The starting design was a 125-residue nanobody whose three CDR loops lay against a strand and a neighbouring helix of its target, the phosphoribosylformylglycinamidine synthase subunit PurS from Thermoplasmata. All structures and binding effects described here were computed, not measured.

Target sequence: MLKAKVEVRLKKGVVDPEGKNITKALHLLHFNEVKEVKVAKVFEIFIADEKKEEAMKKVDEMCKKLLANPVINEYSISIEEIHD

Starting nanobody: QVQLVESGGGVVQTGDSLMLSCTVSGHISDSSVKGWFRQTPRKQREFVAAINSLSDKTIYGNSVKGRFTVSRDNAKNMVYLRMNSLKPEDTAVYFCAVREWSSLTPESMADADYWGQGTQVTVSS

The predicted pose of the binder on its target:
């Protein structure tokens, strides 16, 4: 079985409204040392009955079609074999 | 730990071809973008070329488009730069760079996660 770890973040220069709102909320909670919060998503995808090279192509398609917006996001994919 | 080691630099004549290689050691993401920059004493570091590890999509700096070709060998964890029709203006230290994120632009590659030590290319008249 394969495990794909996908991290999705905003591209450099793209405004992060959720991160900005979290930063503001942390300042209201007296964490004034916080300079900035940037939000990212991590997906762990478990894939059965597939070779790593084909899984890489499929996970890349998952990112393009669903997990990320290629206009505003970038992503990082790492695939490893796991036993179970 | 990730290390990048360039090779293949040297002194050549105007019009010659040269191939640079970069060996990537250590673990990097499977979605990495690998590429090349160059530095001359008089100018800021210039983007040369980059290639996506998954799709073979490539981009080139305007000054090298049509003359240079970037390629990769994922099995050997290497990236290459084939330089044709070399000019004295191509004289520079060439750096290999790796970014673990999918964006493929000169601006994103300027923010690469890992950089090599560089290899000198000198093009004589």
């Amino acid at each position: 079985m394969l495990k794909a770890k996908v991290e999705v973040r905003l591209k450099k220069g793209v405004v992060d409204p959720e991160g900005k709102n979290i930063t503001k909320a942390l300042h209201l909670l007296h964490f004034n040392e916080v300079k900035e919060v940037k939000v990212a998503k991590v997906f762990e995808i478990f894939i059965a009955d597939e070779k790593k090279e084909e899984a890489m192509k499929k996970v890349d398609e998952m990112c393009k079609k669903l997990l990320a917006n290629p206009v505003i996001n970038e992503y990082s994919i790492s695939i490893e074999e796991i036993h179970d | 730990q990730v290390q990048l080691v360039e090779s293949g630099g040297g002194v050549v004549q105007t019009g010659d071809s040269l191939m640079l290689s970069c060996t990537v050691s250590g673990h990097i993401s499977d979605s990495s973008v690998k590429g090349w920059f160059r530095q001359t004493p008089r100018k800021q570091r210039e983007f040369v070329a980059a290639i996506n590890s998954l799709s073979d999509k490539t981009i080139y700096g305007n000054s090298v488009k049509g003359r240079f070709t970037v390629s990769r060998d994922n099995a050997k964890n290497m990236v290459y730069l084939r330089m044709n029709s070399l000019k004295p203006e191509d004289t520079a230290v060439y750096f290999c760079a790796v970014r673990e994120w999918s964006s493929l632009t000169p601006e994103s590659m300027a923010d690469a996660d890992y950089w090599g030590q560089g290899t000198q290319v000198t093009v004589s008249s």

Numbering runs sequentially along each chain, without an antibody scheme. In CDR1, Asp30 and Ser31 hydrogen-bonded to the backbone of target Ile77, and Asp30 also formed a salt bridge with target Lys52. From CDR2, Leu54 rested on Met56 and Asp60 of the target helix. In CDR3, Trp101 spread across target Glu7, Arg9, Glu74, Tyr75 and Ser76, while Ser102 paired backbone to backbone with target Tyr75. Binder Arg99 and Ser103 both engaged target Glu74. This was our first reference, the best design so far against which a new one was judged.

## Design 1

S31Y+E100L+S103Y was predicted to impair binding severely. The original residues had hydrogen-bonded to target Ile77, Ser76 and Glu74, respectively, and the variant could not be placed with confidence. With three substitutions at once and no reliable new contacts, the cause remained open.

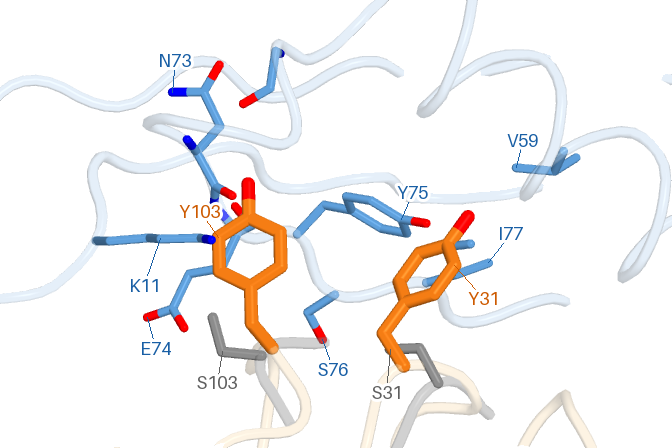
S31Y and S103Y overlaid on the reference pose near target Lys11, Glu74 and Ile77, with old side chains gray, new ones orange and target residues blue. In every panel, a dashed line is a polar contact in that particular model; the text counts only contacts that most of the models share.

## Design 2

With S29Y+R99Q+S103F, predicted binding was far weaker. Binder Ser29 had only grazed the target, but Arg99 and Ser103 had both held target Glu74. Glutamine lacks the charge for a salt bridge and phenylalanine has no hydroxyl, which may explain why no convincing pose emerged.

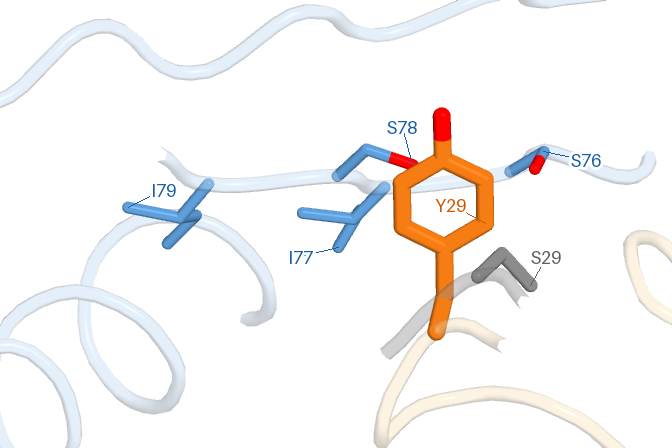
S29Y overlaid on the reference pose beside target Ser76, Ile77 and Ser78.

## Design 3

S31E+R99G+S103Y was expected to be a much weaker binder, and its placement was uncertain. Glycine removed the side chain that had paired with target Glu74, while glutamate put a charge where binder Ser31 had nestled against target Ile77. Either could have been costly.

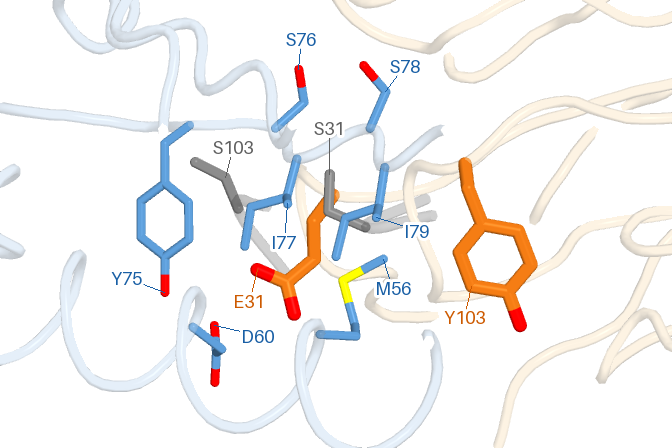
S31E and S103Y, shown with target Met56, Asp60, Tyr75 and Ile77.

## Design 4

R99A+S102F was predicted to diminish binding sharply. Alanine could not keep the salt bridge to target Glu74, and a phenyl ring may have crowded the close backbone pairing with target Tyr75. There was no dependable pose in which to check either idea.

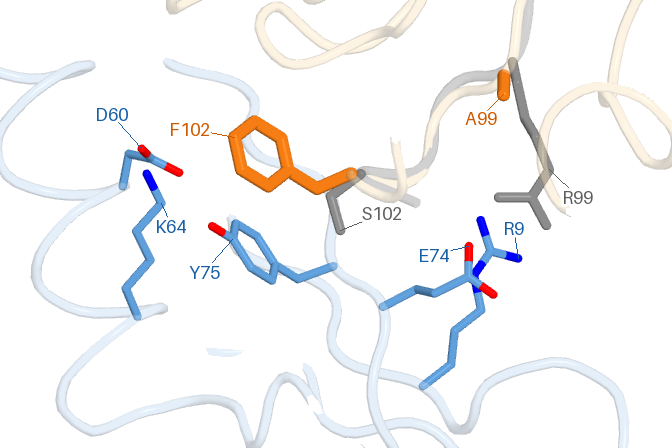
R99A and S102F, shown with target Arg9, Glu74 and Tyr75.

## Design 5

For S102L+S103L, predicted binding was much weaker, with no trustworthy fit. The two serines had hydrogen-bonded to target Tyr75 and Glu74. Leucine can still make backbone bonds, but it exchanges a small hydroxyl for branched hydrocarbon, probably a poor trade so close to a polar strand.

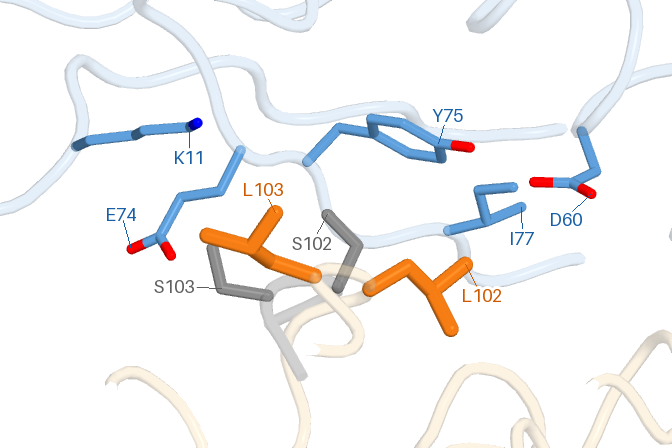
S102L and S103L, shown with target Lys11, Glu74 and Tyr75.

## Design 6

W101R+S102A+S103T was predicted to impair binding greatly, and its contacts could not be established. Binder Trp101 had offered a broad, flat surface to the target's strands. Arginine presumably covered them less well, and would have brought a positive charge close to target Arg9.

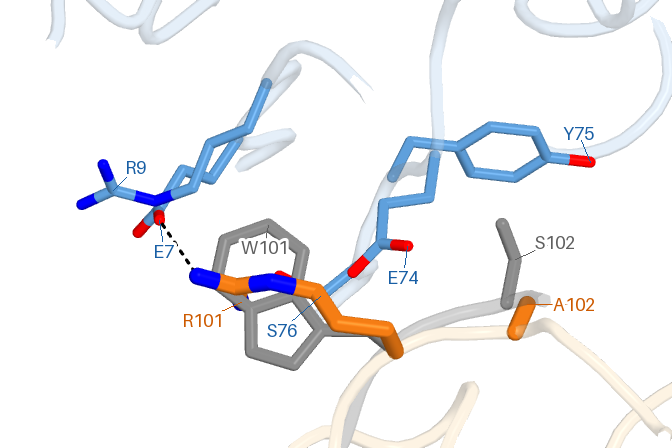
W101R and S102A, shown with target Glu7, Arg9 and Tyr75.

## Design 7

D30G+S103R+D111T was expected to bind far more weakly, and it found no settled position. Binder Asp111 had hardly reached target Lys12, whereas Asp30 had engaged target Lys52, Met56, Ile77 and Ile79. Removing the Asp30 side chain was a plausible cost, as was replacing the serine bonded to target Glu74.

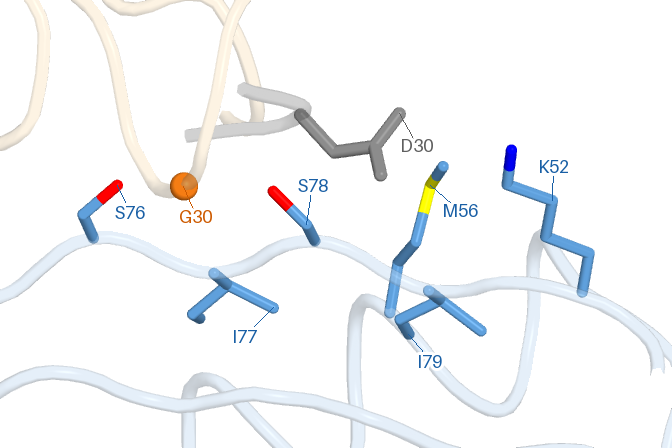
D30G overlaid on the reference pose near target Lys52, Met56 and Ile79.

## Design 8

With S31L+S102W, predicted binding fell steeply. Both serines had sat against the target strand, at Ile77 and Tyr75. Tryptophan may have been too large to let the backbones meet, although the unreliable pose and the accompanying leucine left that unproven.

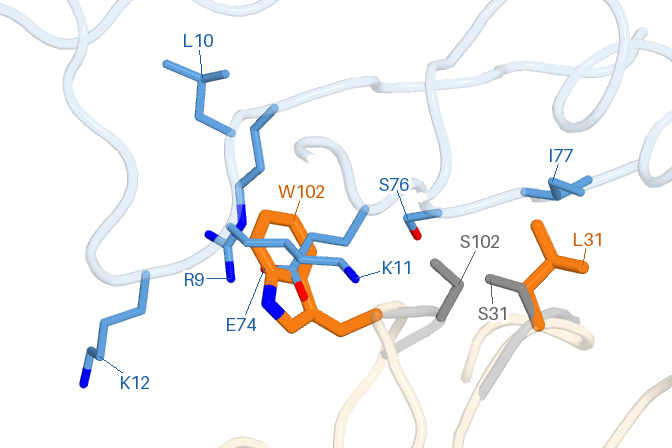
S31L and S102W overlaid on the reference pose near target Arg9, Glu74 and Ile77.

## Design 9

D30E+L54R was predicted to diminish binding greatly, and no clear pose resulted. Glutamate kept the charge facing target Lys52 but lengthened its reach, while arginine replaced a hydrophobic contact with target Met56. Either might have disturbed the fit against the helix. The starting design remained the reference.

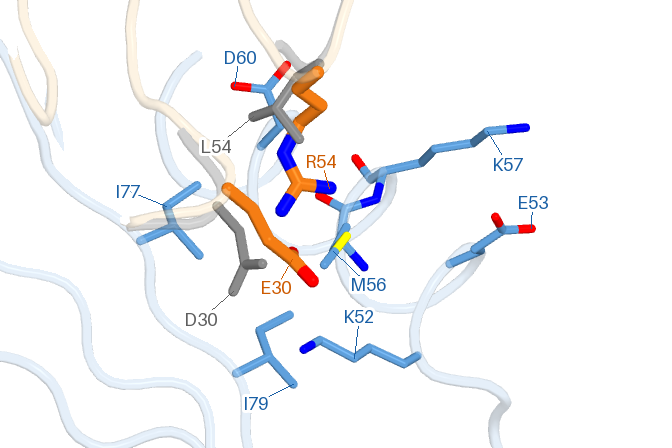
D30E and L54R overlaid on the reference pose near target Lys52, Met56 and Asp60.

## Design 10

S29N+S31Y+T58I was predicted to boost binding greatly, and became the reference. Binder Tyr31 gave up serine's hydrogen bond to target Ile77 but lay against both Ile77 and Met56, so its ring plausibly bridged hydrophobic surfaces on the strand and helix. Binder Asn29 still only brushed the strand, and Ile58 made no lasting contact.

Elsewhere, binder Asp56 gained a salt bridge to target Lys64 while approaching the like-charged target Asp60, and binder Glu100 lost its backbone hydrogen bond to target Ser76. Tyr31 was the tempting explanation, but it had also been in Design 1, so its companions evidently mattered.

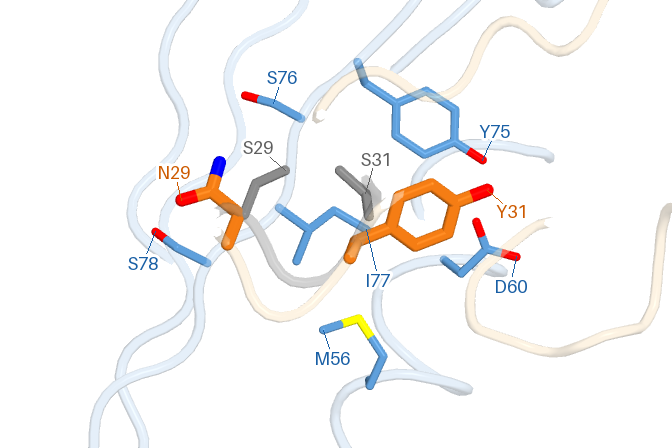
S29N and S31Y, shown with target Met56, Ile77 and Ser78.

## Design 11

Adding E100L+S103Y to the new reference was predicted to impair binding severely. Binder Glu100 had only skimmed target Tyr75 and Ser76, while Ser103 had hydrogen-bonded to target Glu74. The variant had no reliable pose, so the contacts could not show why this pair was poorly accommodated.

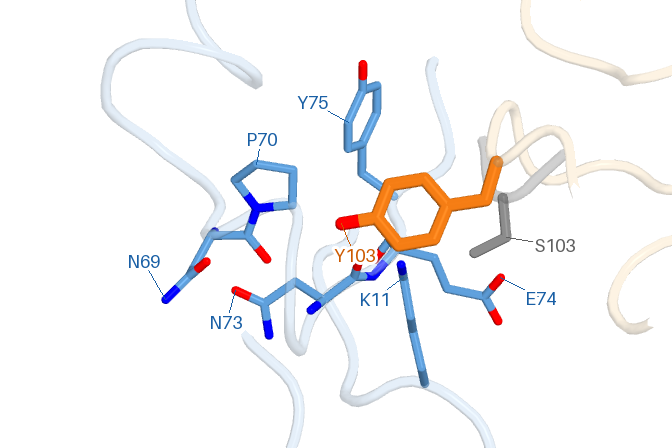
S103Y overlaid on the reference pose near target Lys11, Asn73 and Glu74.

## Design 12

S32N+E100L+S103Y was expected to be a stronger binder than the reference, Design 10, and replaced it. Binder Tyr103 traded the hydrogen bond to target Glu74 for packing against Glu74 and Lys11, whose long side chains can support a ring. Leu100 stayed at the fringe of the interface. Binder Asn29 gained contact with target Ile77, and binder Asp111 a salt bridge to target Lys12. In exchange, binder Asp56 left target Asp60 and Lys64, and binder Asp30 lost its bond to target Ile79.

Only S32N separated this design from Design 11, so it accounted for the rescue. Yet binder position 32 made no steady target contact before or after. Perhaps asparagine acted by shaping the nanobody's own loops.

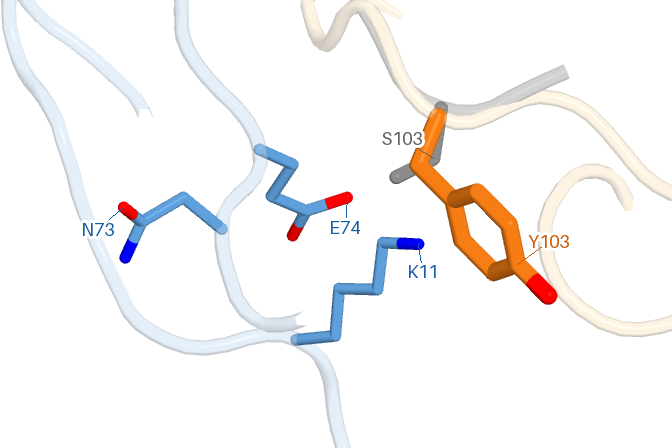
S103Y, shown with target Lys11, Asn73 and Glu74.

## Design 13

With V33A+K34R+N52S, predicted binding was weaker. None of these binder positions consistently touched the target in either form, yet binder Tyr31 lost its packing against target Ile77. That suggested an indirect shift in CDR1, which could not be traced to any one substitution.

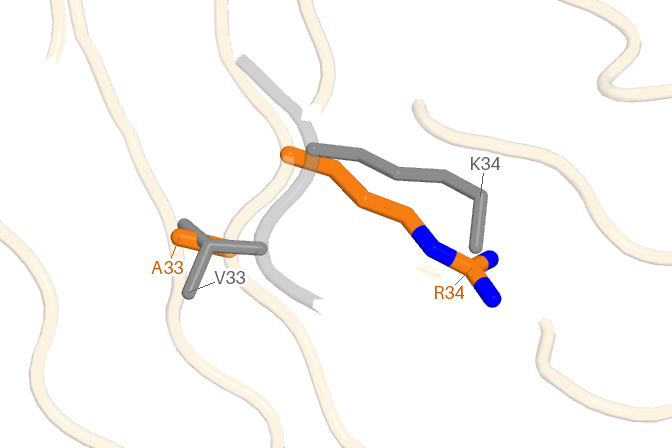
V33A and K34R, with no target residue near enough to draw.

## Design 14

V33A+S53A was predicted to improve binding, and both substitutions were carried into the new reference. Neither position had a stable target contact, and binder Asn29 and Asp111 actually lost their contacts with target Ile77 and Lys12, respectively. The contacts did not explain the gain. V33A had also appeared in Design 13, so it did not guarantee an improvement.

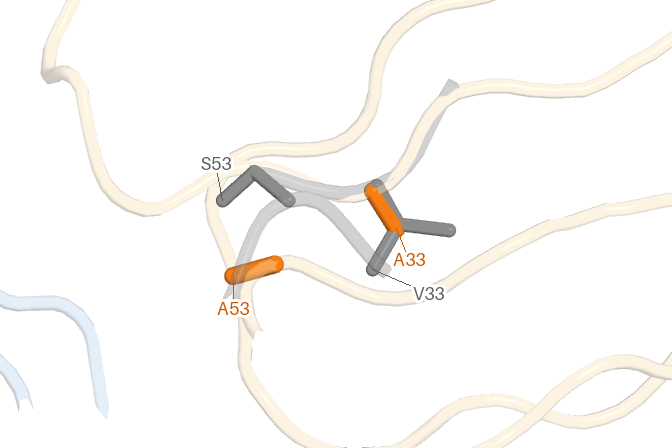
V33A and S53A, with the target too distant to appear.

## Design 15

N29D+Y31F+Y103N was expected to be a weaker binder. In the reference, binder Tyr31 touched target Met56, Tyr75 and Ile77 and hydrogen-bonded to Asp60. Phenylalanine kept most of that packing but, lacking the hydroxyl, lost the bond. Binder Asp29 and Asn103 retained their predecessors' partners, while binder Asp30 lost its salt bridge to target Lys52. The missing polar interactions offered a likely explanation.

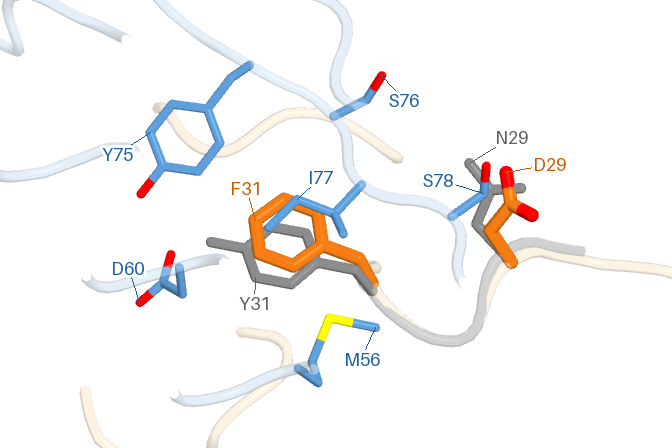
N29D and Y31F, shown with target Met56, Asp60 and Ser78.

## Design 16

L54V+R99K+S102T was predicted to diminish binding sharply, leaving no credible pose. All three substitutions were conservative. Still, valine has less reach toward target Lys57 and Asp60, lysine would meet target Glu74 with different geometry, and threonine adds a branch beside the backbone paired with target Tyr75. Exact shape seemed to matter at one or more of these sites.

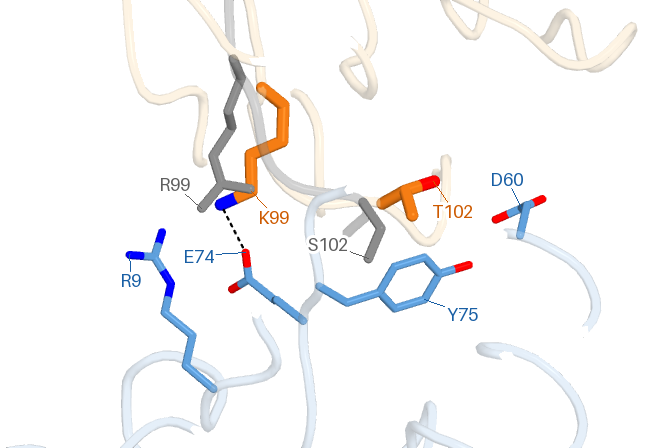
R99K and S102T, shown with target Arg9, Glu74 and Tyr75.

## Design 17

For N29S+W101I, predicted binding was far weaker. Of the broad target patch that tryptophan had covered, isoleucine reached only Glu74, and binder Tyr103 lost its own contact with that residue. Binder Ser29 exchanged packing against target Ser78 for a hydrogen bond to the Ile77 backbone, and binder Arg99 no longer sat close to target Arg9. Neither change apparently made up for the missing aromatic surface.

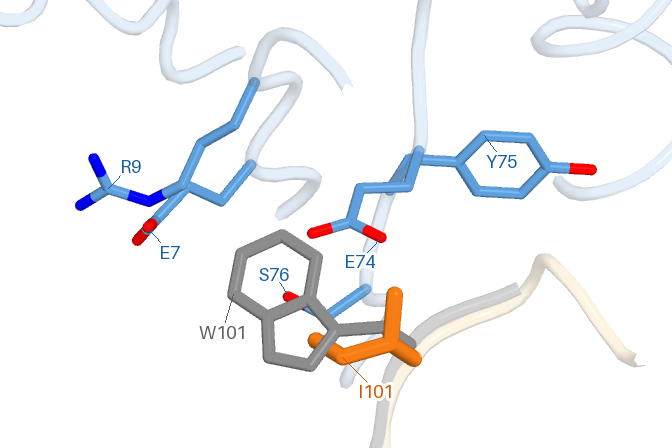
W101I, shown with target Glu7, Arg9, Glu74, Tyr75 and Ser76.

## Design 18

Y31S+W101F+Y103T was predicted to impair binding. Binder Phe101 kept all of tryptophan's partners, though with a smaller ring. Ser31 returned to hydrogen bonding with target Ile77 but gave up target Met56, Asp60 and Tyr75, and Thr103 bonded to target Glu74 but left Lys11. Binder Asn29 and Asp30 also gained hydrogen bonds to the strand. These added bonds seemed worth less than the aromatic contacts surrendered.

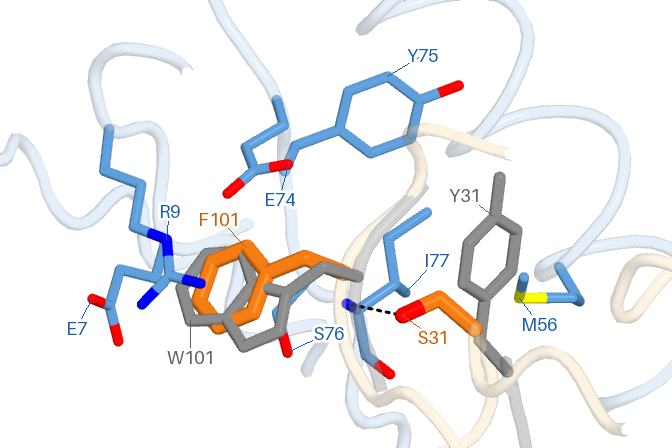
Y31S and W101F, shown with target Arg9, Met56, Tyr75 and Ile77.

## Design 19

K57S+W101V was expected to be a far weaker binder, and could not be positioned reliably. Binder Lys57 had made no persistent target contact, so suspicion fell on the valine, which was probably too small to span the strands as Trp101 had.

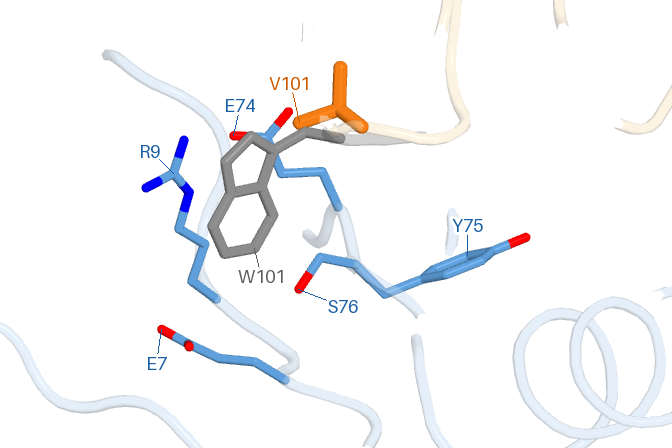
W101V overlaid on the reference pose near target Glu7, Arg9 and Glu74.

## What the predictions favored

The best design overall was Design 14, which carried S29N+S31Y+S32N+V33A+S53A+T58I+E100L+S103Y. Its interface was modelled with confidence, and its predicted binding was far stronger than that of the starting nanobody.

Final sequence: QVQLVESGGGVVQTGDSLMLSCTVSGHINDYNAKGWFRQTPRKQREFVAAINALSDKIIYGNSVKGRFTVSRDNAKNMVYLRMNSLKPEDTAVYFCAVRLWSYLTPESMADADYWGQGTQVTVSS

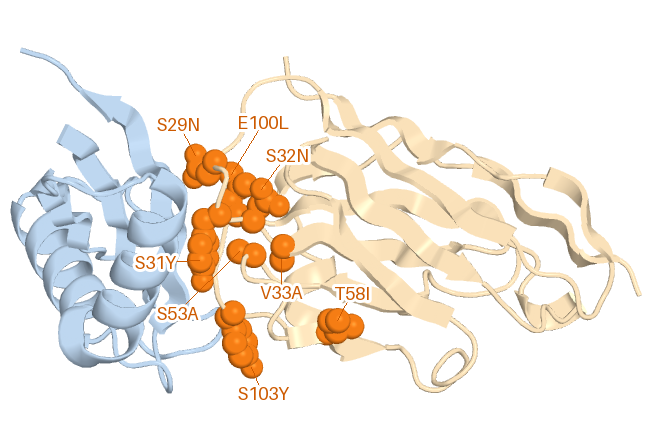
The whole final complex, with the target pale blue, the binder pale orange and the side chains that differ from the start as orange spheres.

The predictions favored a binder that paired with the target strand and surrounded that pairing with aromatic rings. In CDR3, this meant a small serine at 102 against target Tyr75, a broad tryptophan at 101 and an arginine at 99 for target Glu74. Tyrosine at 103, against target Lys11 and Glu74, appeared in improved designs only alongside binder Asn32, a reminder that residues away from the target could decide an outcome. Toward the helix, the preferred binder had aspartate at 30 for target Lys52, leucine at 54 for packing, and tyrosine at 31, with its ring on target Met56 and Ile77 and a hydrogen bond to Asp60.

Because substitutions came in groups, most of these preferences were inferences. Within that limit, the predictions argued against shrinking Trp101, enlarging Ser102, replacing Asp30, Leu54 or Arg99 even with close relatives, and trading the binder's interface tyrosines for small polar residues.